# Tuning a nanobody against ribosome silencing factor

The target is ribosome silencing factor from Vampirovibrio.

Target sequence: MTQTPQNTMSAFELAVLAANLAEAKKASETLVLDTGKVSYLADYFVICTGDSPAQIRTIADEIDKAFRKHGQVRIGSELDKTYRWCLLDYGDVVIHVMHRNEREFYQLENFWSHANVVAPEKWLNRSLPEAS

Starting nanobody, numbered sequentially along the chain: QVKLQESGGGLVQPGGSLRLSCASSVPVSSINVMGWYRQAPGKQRELVAGIVLRRSIVYADSVKGRFTISRDDAKNTVFLQMNSLTTEDTAVYYCNAKDSPNDEFKEYWGQGTQVTVSS

The predicted pose of the binder on its target:
Amino acid sequence: MTQTPQNTMSAFELAVLAANLAEAKKASETLVLDTGKVSYLADYFVICTGDSPAQIRTIADEIDKAFRKHGQVRIGSELDKTYRWCLLDYGDVVIHVMHRNEREFYQLENFWSHANVVAPEKWLNRSLPEAS
Amino acid sequence: QVKLQESGGGLVQPGGSLRLSCASSVPVSSINVMGWYRQAPGKQRELVAGIVLRRSIVYADSVKGRFTISRDDAKNTVFLQMNSLTTEDTAVYYCNAKDSPNDEFKEYWGQGTQVTVSS
């Protein structure tokens, strides 16, 4: 019978995985934010942009599927039925997949203006551990 | 239309505490982004704290560790607990809600509540 997945990745590596999966599904304006350690905040936020509900759903589903393979249990999500803004909460990593119009209106990245932006060079080409 | 009403402001000594409330005319659980902003005389309005999609919380660096945002869905109210106040916290505090029901983007502001930190 199948073995229970084990977490083999740090919060940073999980954020990198999410960002690369979003890029593989043609997301744009992908940001990885290091929010620093605060007791009620995630360690990393990933924000990315899609241009249709179908693309946004695909990005969210691929991220969740990959995270489950790495032993991550989603502790919350917020999905409206229109798939214009999907939030996936895994505790240490929170992912926002937003339609371009919502991205522009809410400007969520401005809420974390003091967070460290992880440069694309540090995540776009990074090799990650394989799922066990 | 969403109506927001702030309360709980007032005069307080440095080191003191206040709790602000923002009552909403609709369920706060149905609003995508709620937050507190403040504006001191001669300054631009700035974000103090926010709650995004009921889960993600953000604070301005100047208030981290001293202020706590929360909400009570049963009371349709968002709170801002302000501890260890200093004179630099003196401002009008505004409640804000942003929502994007299908085809419309809406932003709402309360009327504001004055917080004055003074000896």

All structures and outcomes here are computational predictions, not measurements.

## Round 1: Val58Ala

Binder Val58, in CDR2, rests against target Phe111 and Trp112. Shortening it to alanine is predicted to improve binding, and this design becomes the parent, the best so far and the basis for further edits. Ala58 keeps both contacts, while binder Ser56 now touches target Trp112 and binder Ile57 makes a backbone hydrogen bond to it. The smaller side chain probably lets this stretch settle closer.

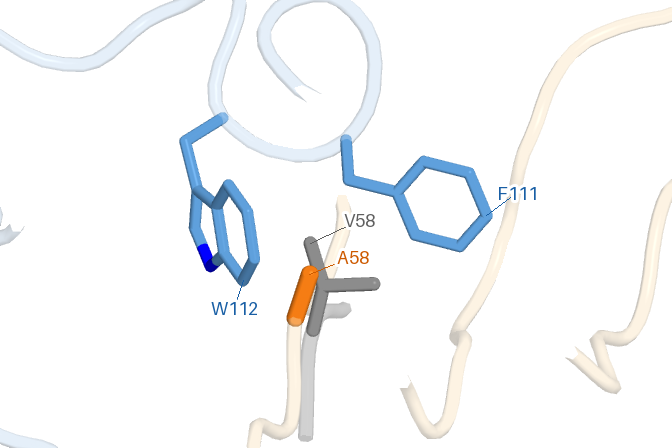
Val58Ala, with the old side chain gray, the new one orange, and target Phe111 and Trp112 blue. These views use one predicted model apiece and draw its polar contacts as dashes; the discussion ignores those that don't recur across predictions.

## Round 2: Val33Ile

In CDR1, binder Val33 meets target Trp85, Tyr106 and Phe111. Isoleucine ranks about the same, so the parent stays. It touches the same aromatic rings, which seem to accommodate the extra carbon without rewarding it.

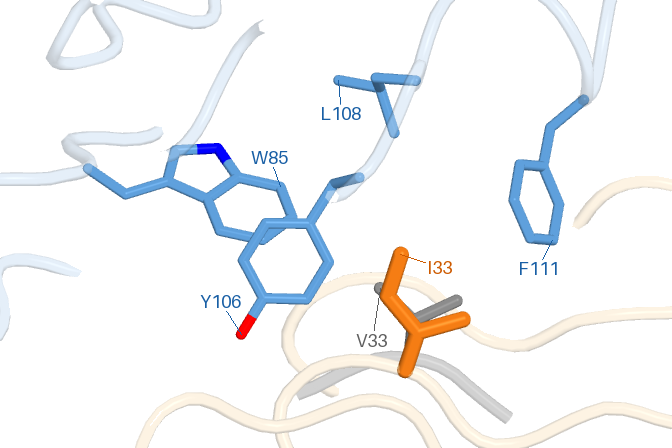
Val33Ile beside target Trp85, Tyr106, Leu108 and Phe111.

## Round 3: Ala58Val/Phe105Tyr

Binder Ala58 touches target Phe111 and Trp112, and the binder's Phe105, in CDR3, lies against the target's helical Asn101, Glu102 and Phe105. Together the edits leave predicted binding essentially unchanged, and neither is kept. Tyr105 adds a hydrogen bond to target Glu102, while the Trp112 contacts gained in round 1 disappear. A gain may offset a loss, but the tyrosine is not tested alone.

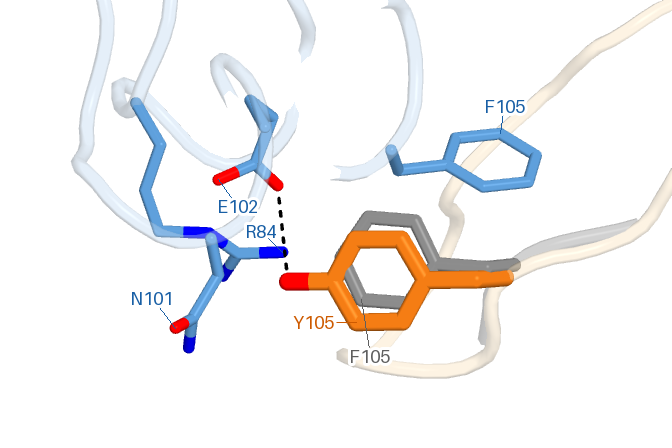
Phe105Tyr with target Arg84, Asn101, Glu102 and Phe105.

## Round 4: Gly50Asp

Binder Gly50, in CDR2, only grazes target Phe111. Aspartate is strongly disfavored by the calculation and is dropped. The variant cannot be placed reliably on the target, so its contacts are unknown. A carboxylate beside this hydrophobic surface plausibly lacks both room and water.

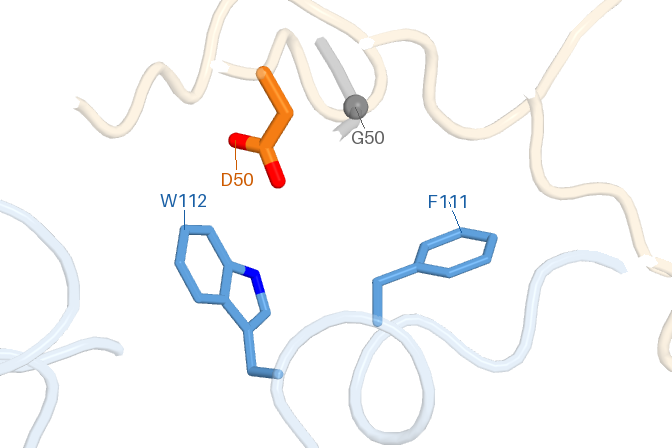
Gly50Asp near target Phe111 and Trp112.

## Round 5: Ile57Leu

Binder Ile57, in CDR2, hydrogen-bonds to target Trp112 through its backbone. The leucine variant ranks about level with the parent and is not adopted. The bond persists, as suits an interaction that does not use the side chain.

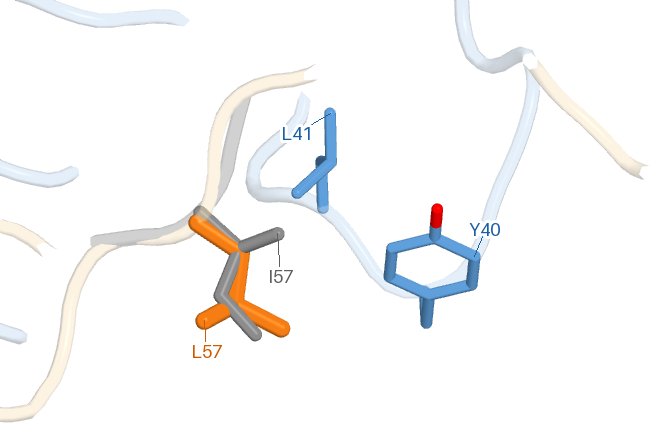
Ile57Leu beside target Tyr40 and Leu41.

## Round 6: Asp99Glu

In CDR3, binder Asp99 has only marginal contact with target Phe105 and Tyr106. Lengthening it makes no appreciable difference to predicted binding, and the parent stands. Glu99 remains peripheral and carries the same charge, which may explain the tie, although binder Lys98 gains a hydrogen bond to the backbone of target Phe105.

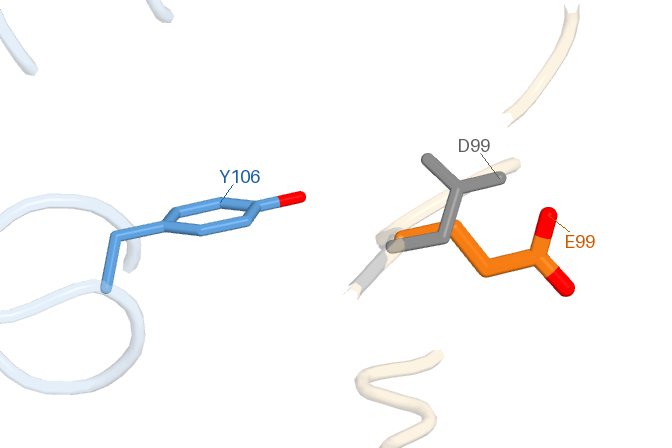
Asp99Glu near target Tyr106.

## Round 7: Arg55Trp

Binder Arg55, in CDR2, forms a salt bridge with target Asp89, touches Gly76 and hydrogen-bonds to the backbone of Ile75. The tryptophan variant is a poorer predicted binder and is set aside. Its ring lies against target Gly76, Glu78 and Leu87 and hydrogen-bonds to Glu78. That apparently cannot repay the loss of arginine's polar interactions and of the Trp112 contacts from round 1.

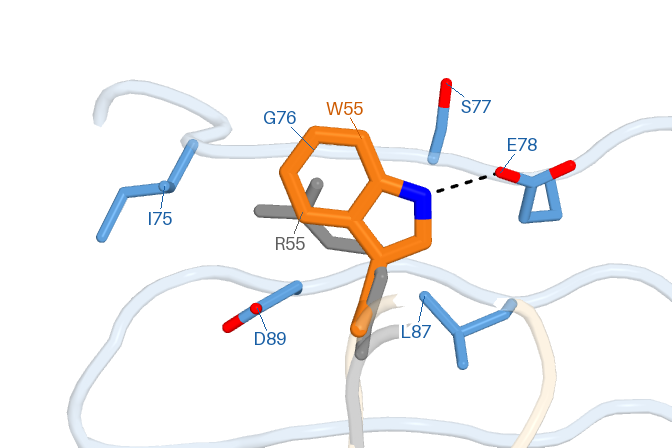
Arg55Trp among target Ile75, Gly76, Glu78, Leu87 and Asp89.

## Round 8: Leu53Phe

Binder Leu53, also in CDR2, sits against target Glu78, Trp85 and Leu87. With phenylalanine the design ranks lower, so leucine stays. The ring reaches the same partners, but binder Val52 loses touch with target Leu108, suggesting that the added bulk displaces the loop.

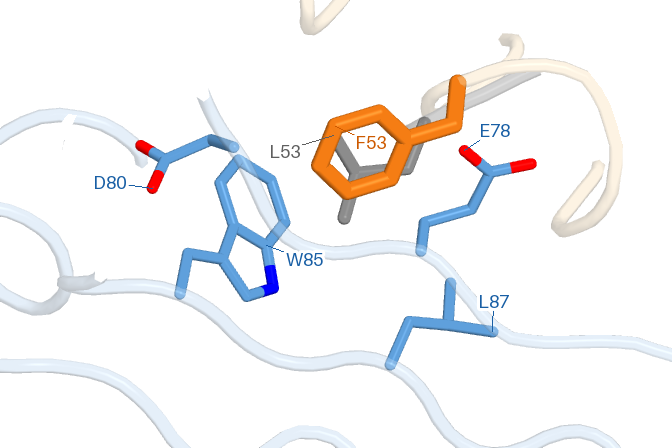
Leu53Phe with target Glu78, Asp80, Trp85 and Leu87.

## Round 9: Val33Ile/Val52Ile

Binder Val33 contacts target Trp85, Tyr106 and Phe111, while binder Val52, in CDR2, contacts target Trp85, Leu108 and Phe111. The double variant is predicted to bind more tightly and becomes the parent.

Both isoleucines keep those partners, and Ile52 also reaches target Trp112. Nearby, binder Leu53 gains contact with target Asp80, and binder Arg54 and Arg55 with target Glu78, though the Trp112 contacts from round 1 are lost. Since Val33Ile alone is neutral, the benefit probably comes from Ile52 filling the aromatic patch more fully, by itself or together with Ile33.

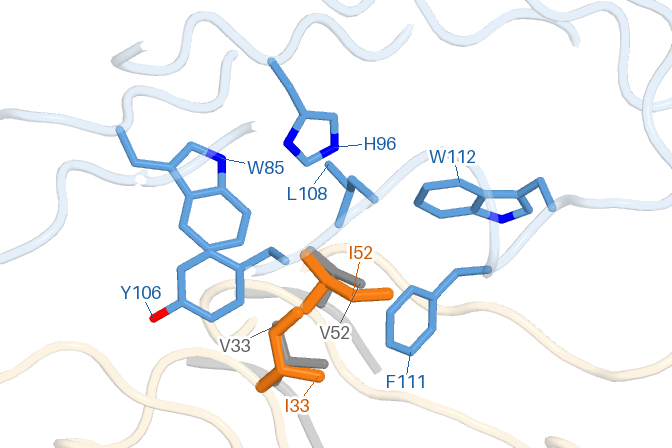
Val33Ile/Val52Ile amid target Trp85, Tyr106, Leu108, Phe111 and Trp112.

## Round 10: Phe105His

The binder's Phe105 leans on target Asn101, Glu102 and Phe105. Histidine is predicted to impair binding and is not kept. It retains those neighbors and, like tyrosine, hydrogen-bonds to target Glu102. Its smaller, more polar ring likely covers the helix less well.

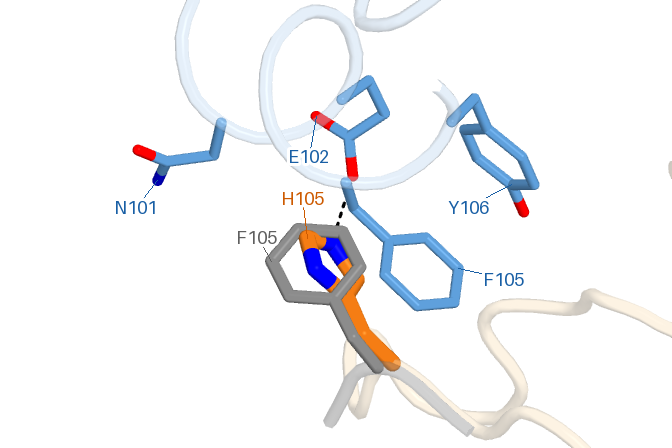
Phe105His against target Asn101, Glu102, Phe105 and Tyr106.

## Round 11: Ile52Pro/Arg55Leu

Binder Ile52 nestles among target Trp85, Leu108, Phe111 and Trp112, and binder Arg55 bonds to target Asp89 and the Ile75 backbone. This pair ranks far lower and is discarded. No dependable bound arrangement emerges. Proline may distort CDR2, and leucine cannot form a salt bridge, but their effects cannot be separated.

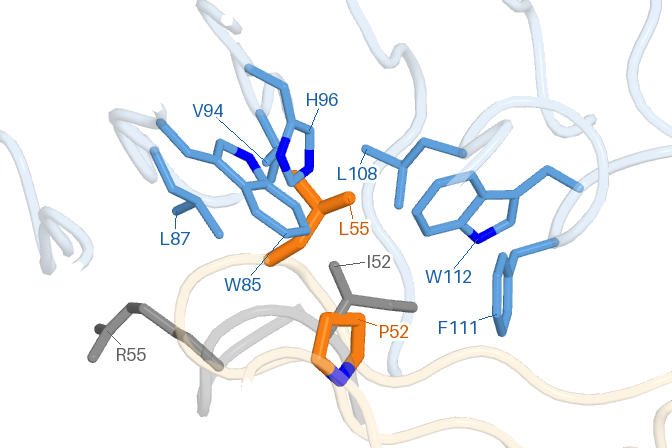
Ile52Pro/Arg55Leu laid onto the parent's pose, with target Trp85, Leu87, Leu108, Phe111 and Trp112.

## Round 12: Arg54Gln/Phe105Trp

Binder Arg54, in CDR2, makes a salt bridge with target Glu78, while binder Phe105 covers target Asn101, Glu102 and Phe105. The variant is predicted to bind much more weakly, leaving the parent in place. Gln54 has no consistent target partner, and Trp105 finds no new one. The lost charge pair, the larger ring or both could be responsible.

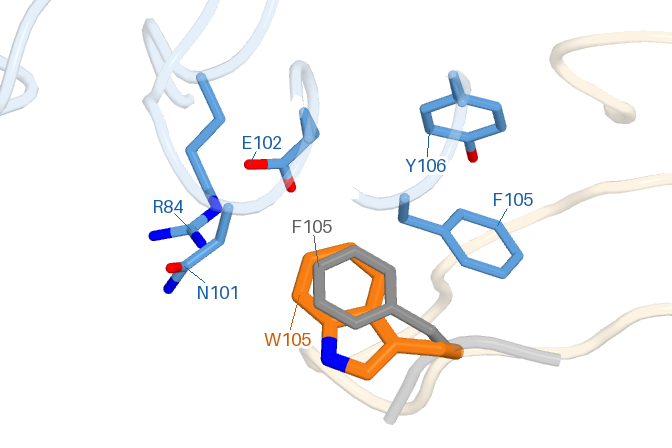
Phe105Trp with target Arg84, Asn101, Glu102, Phe105 and Tyr106.

## Round 13: Glu107Phe

Binder Glu107, in CDR3, just brushes target Phe105. The calculation heavily disfavors phenylalanine here, and glutamate is retained. The variant's position on the target is uncertain, and the parent's slight contact does not explain so large an effect.

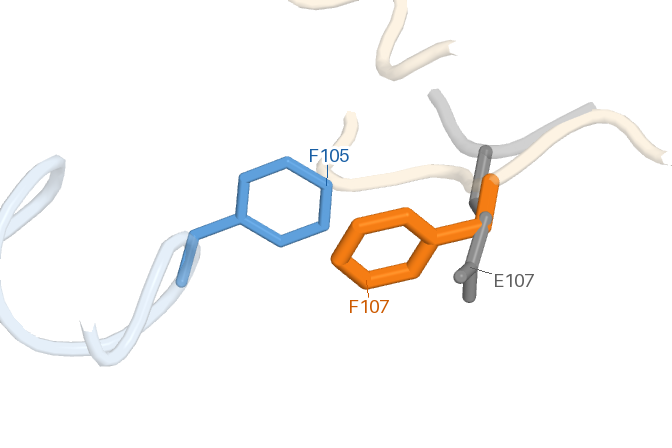
Glu107Phe laid onto the parent's pose, near target Phe105.

## Round 14: Asn32Tyr/Lys106His

Binder Asn32, in CDR1, touches target Trp85 and Tyr106 and hydrogen-bonds to the latter; binder Lys106, in CDR3, scarcely reaches target Phe105. The result is a far poorer predicted binder, and both edits are dropped. Tyr32 still touches both rings but hydrogen-bonds to target Asp80 instead, several CDR2 contacts lapse, and His106 stays marginal. Crowding at position 32 is a plausible cause, though neither edit is isolated.

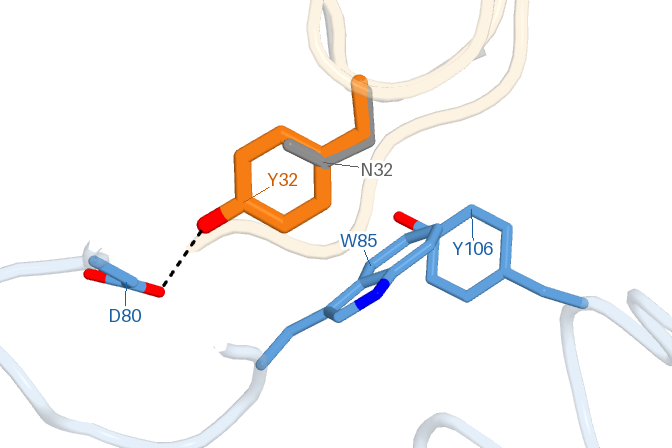
Asn32Tyr beside target Asp80, Trp85 and Tyr106.

## Round 15: Ser56Ile

Binder Ser56, in CDR2, skims target Phe45, Leu87, Val94, His96 and Trp112. Isoleucine ranks higher and is carried forward. It packs against target Leu87, Val94 and Trp112, probably filling a hydrophobic hollow that serine leaves open. This seems to outweigh a few lost contacts, including that of binder Ile52 with target Leu108.

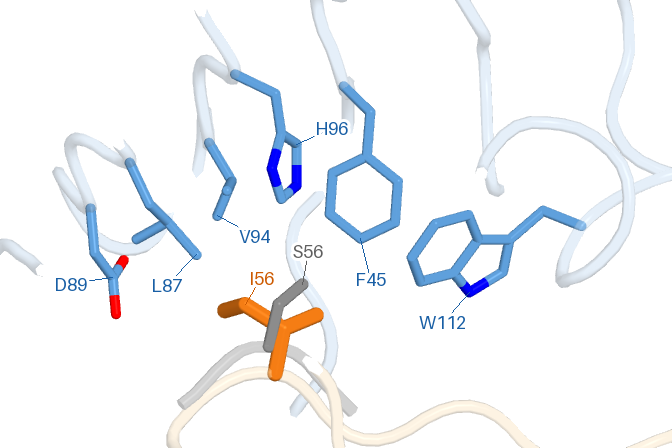
Ser56Ile among target Phe45, Leu87, Val94, His96 and Trp112.

## What this target wants

The best design overall is that of round 15. It carries Val33Ile/Val52Ile/Ser56Ile/Val58Ala, ranks far higher than the start and has a confidently predicted interface.

Final sequence: QVKLQESGGGLVQPGGSLRLSCASSVPVSSINIMGWYRQAPGKQRELVAGIILRRIIAYADSVKGRFTISRDDAKNTVFLQMNSLTTEDTAVYYCNAKDSPNDEFKEYWGQGTQVTVSS

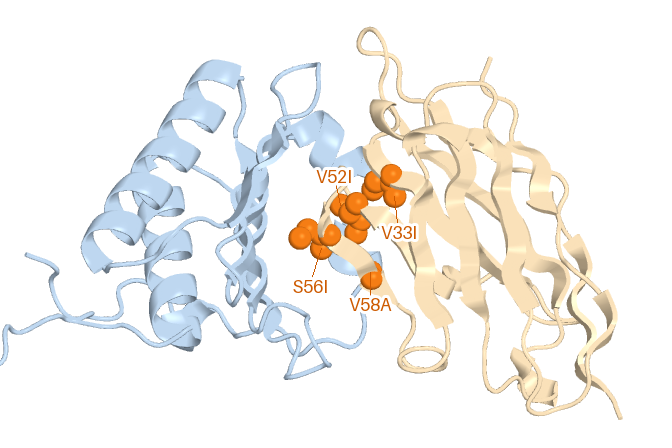
The final complex, with the target pale blue, the binder pale orange and side chains that differ from the start as orange spheres.

The predictions favor closely fitted aliphatic side chains over the hydrophobic surface formed by target Trp85, Leu87, Val94, Phe111 and Trp112. On the binder, that means isoleucine at 52 and 56, valine or isoleucine at 33, leucine rather than phenylalanine at 53, and a small alanine at 58.

Around this core, they favor keeping the polar anchors: binder Arg55 with target Asp89 and, on the weaker evidence of paired edits, binder Arg54 with target Glu78 and binder Asn32 with target Tyr106. Binder position 105 suits phenylalanine, or perhaps tyrosine, against the target helix. Conservative edits at binder positions 57 and 99 make little difference.

The calculations argue against aspartate at binder position 50, tryptophan at 55, histidine at 105 and phenylalanine at 107, and cast suspicion on proline at 52. Added bulk is favored where it appears to fill hydrophobic space while leaving the polar anchors intact.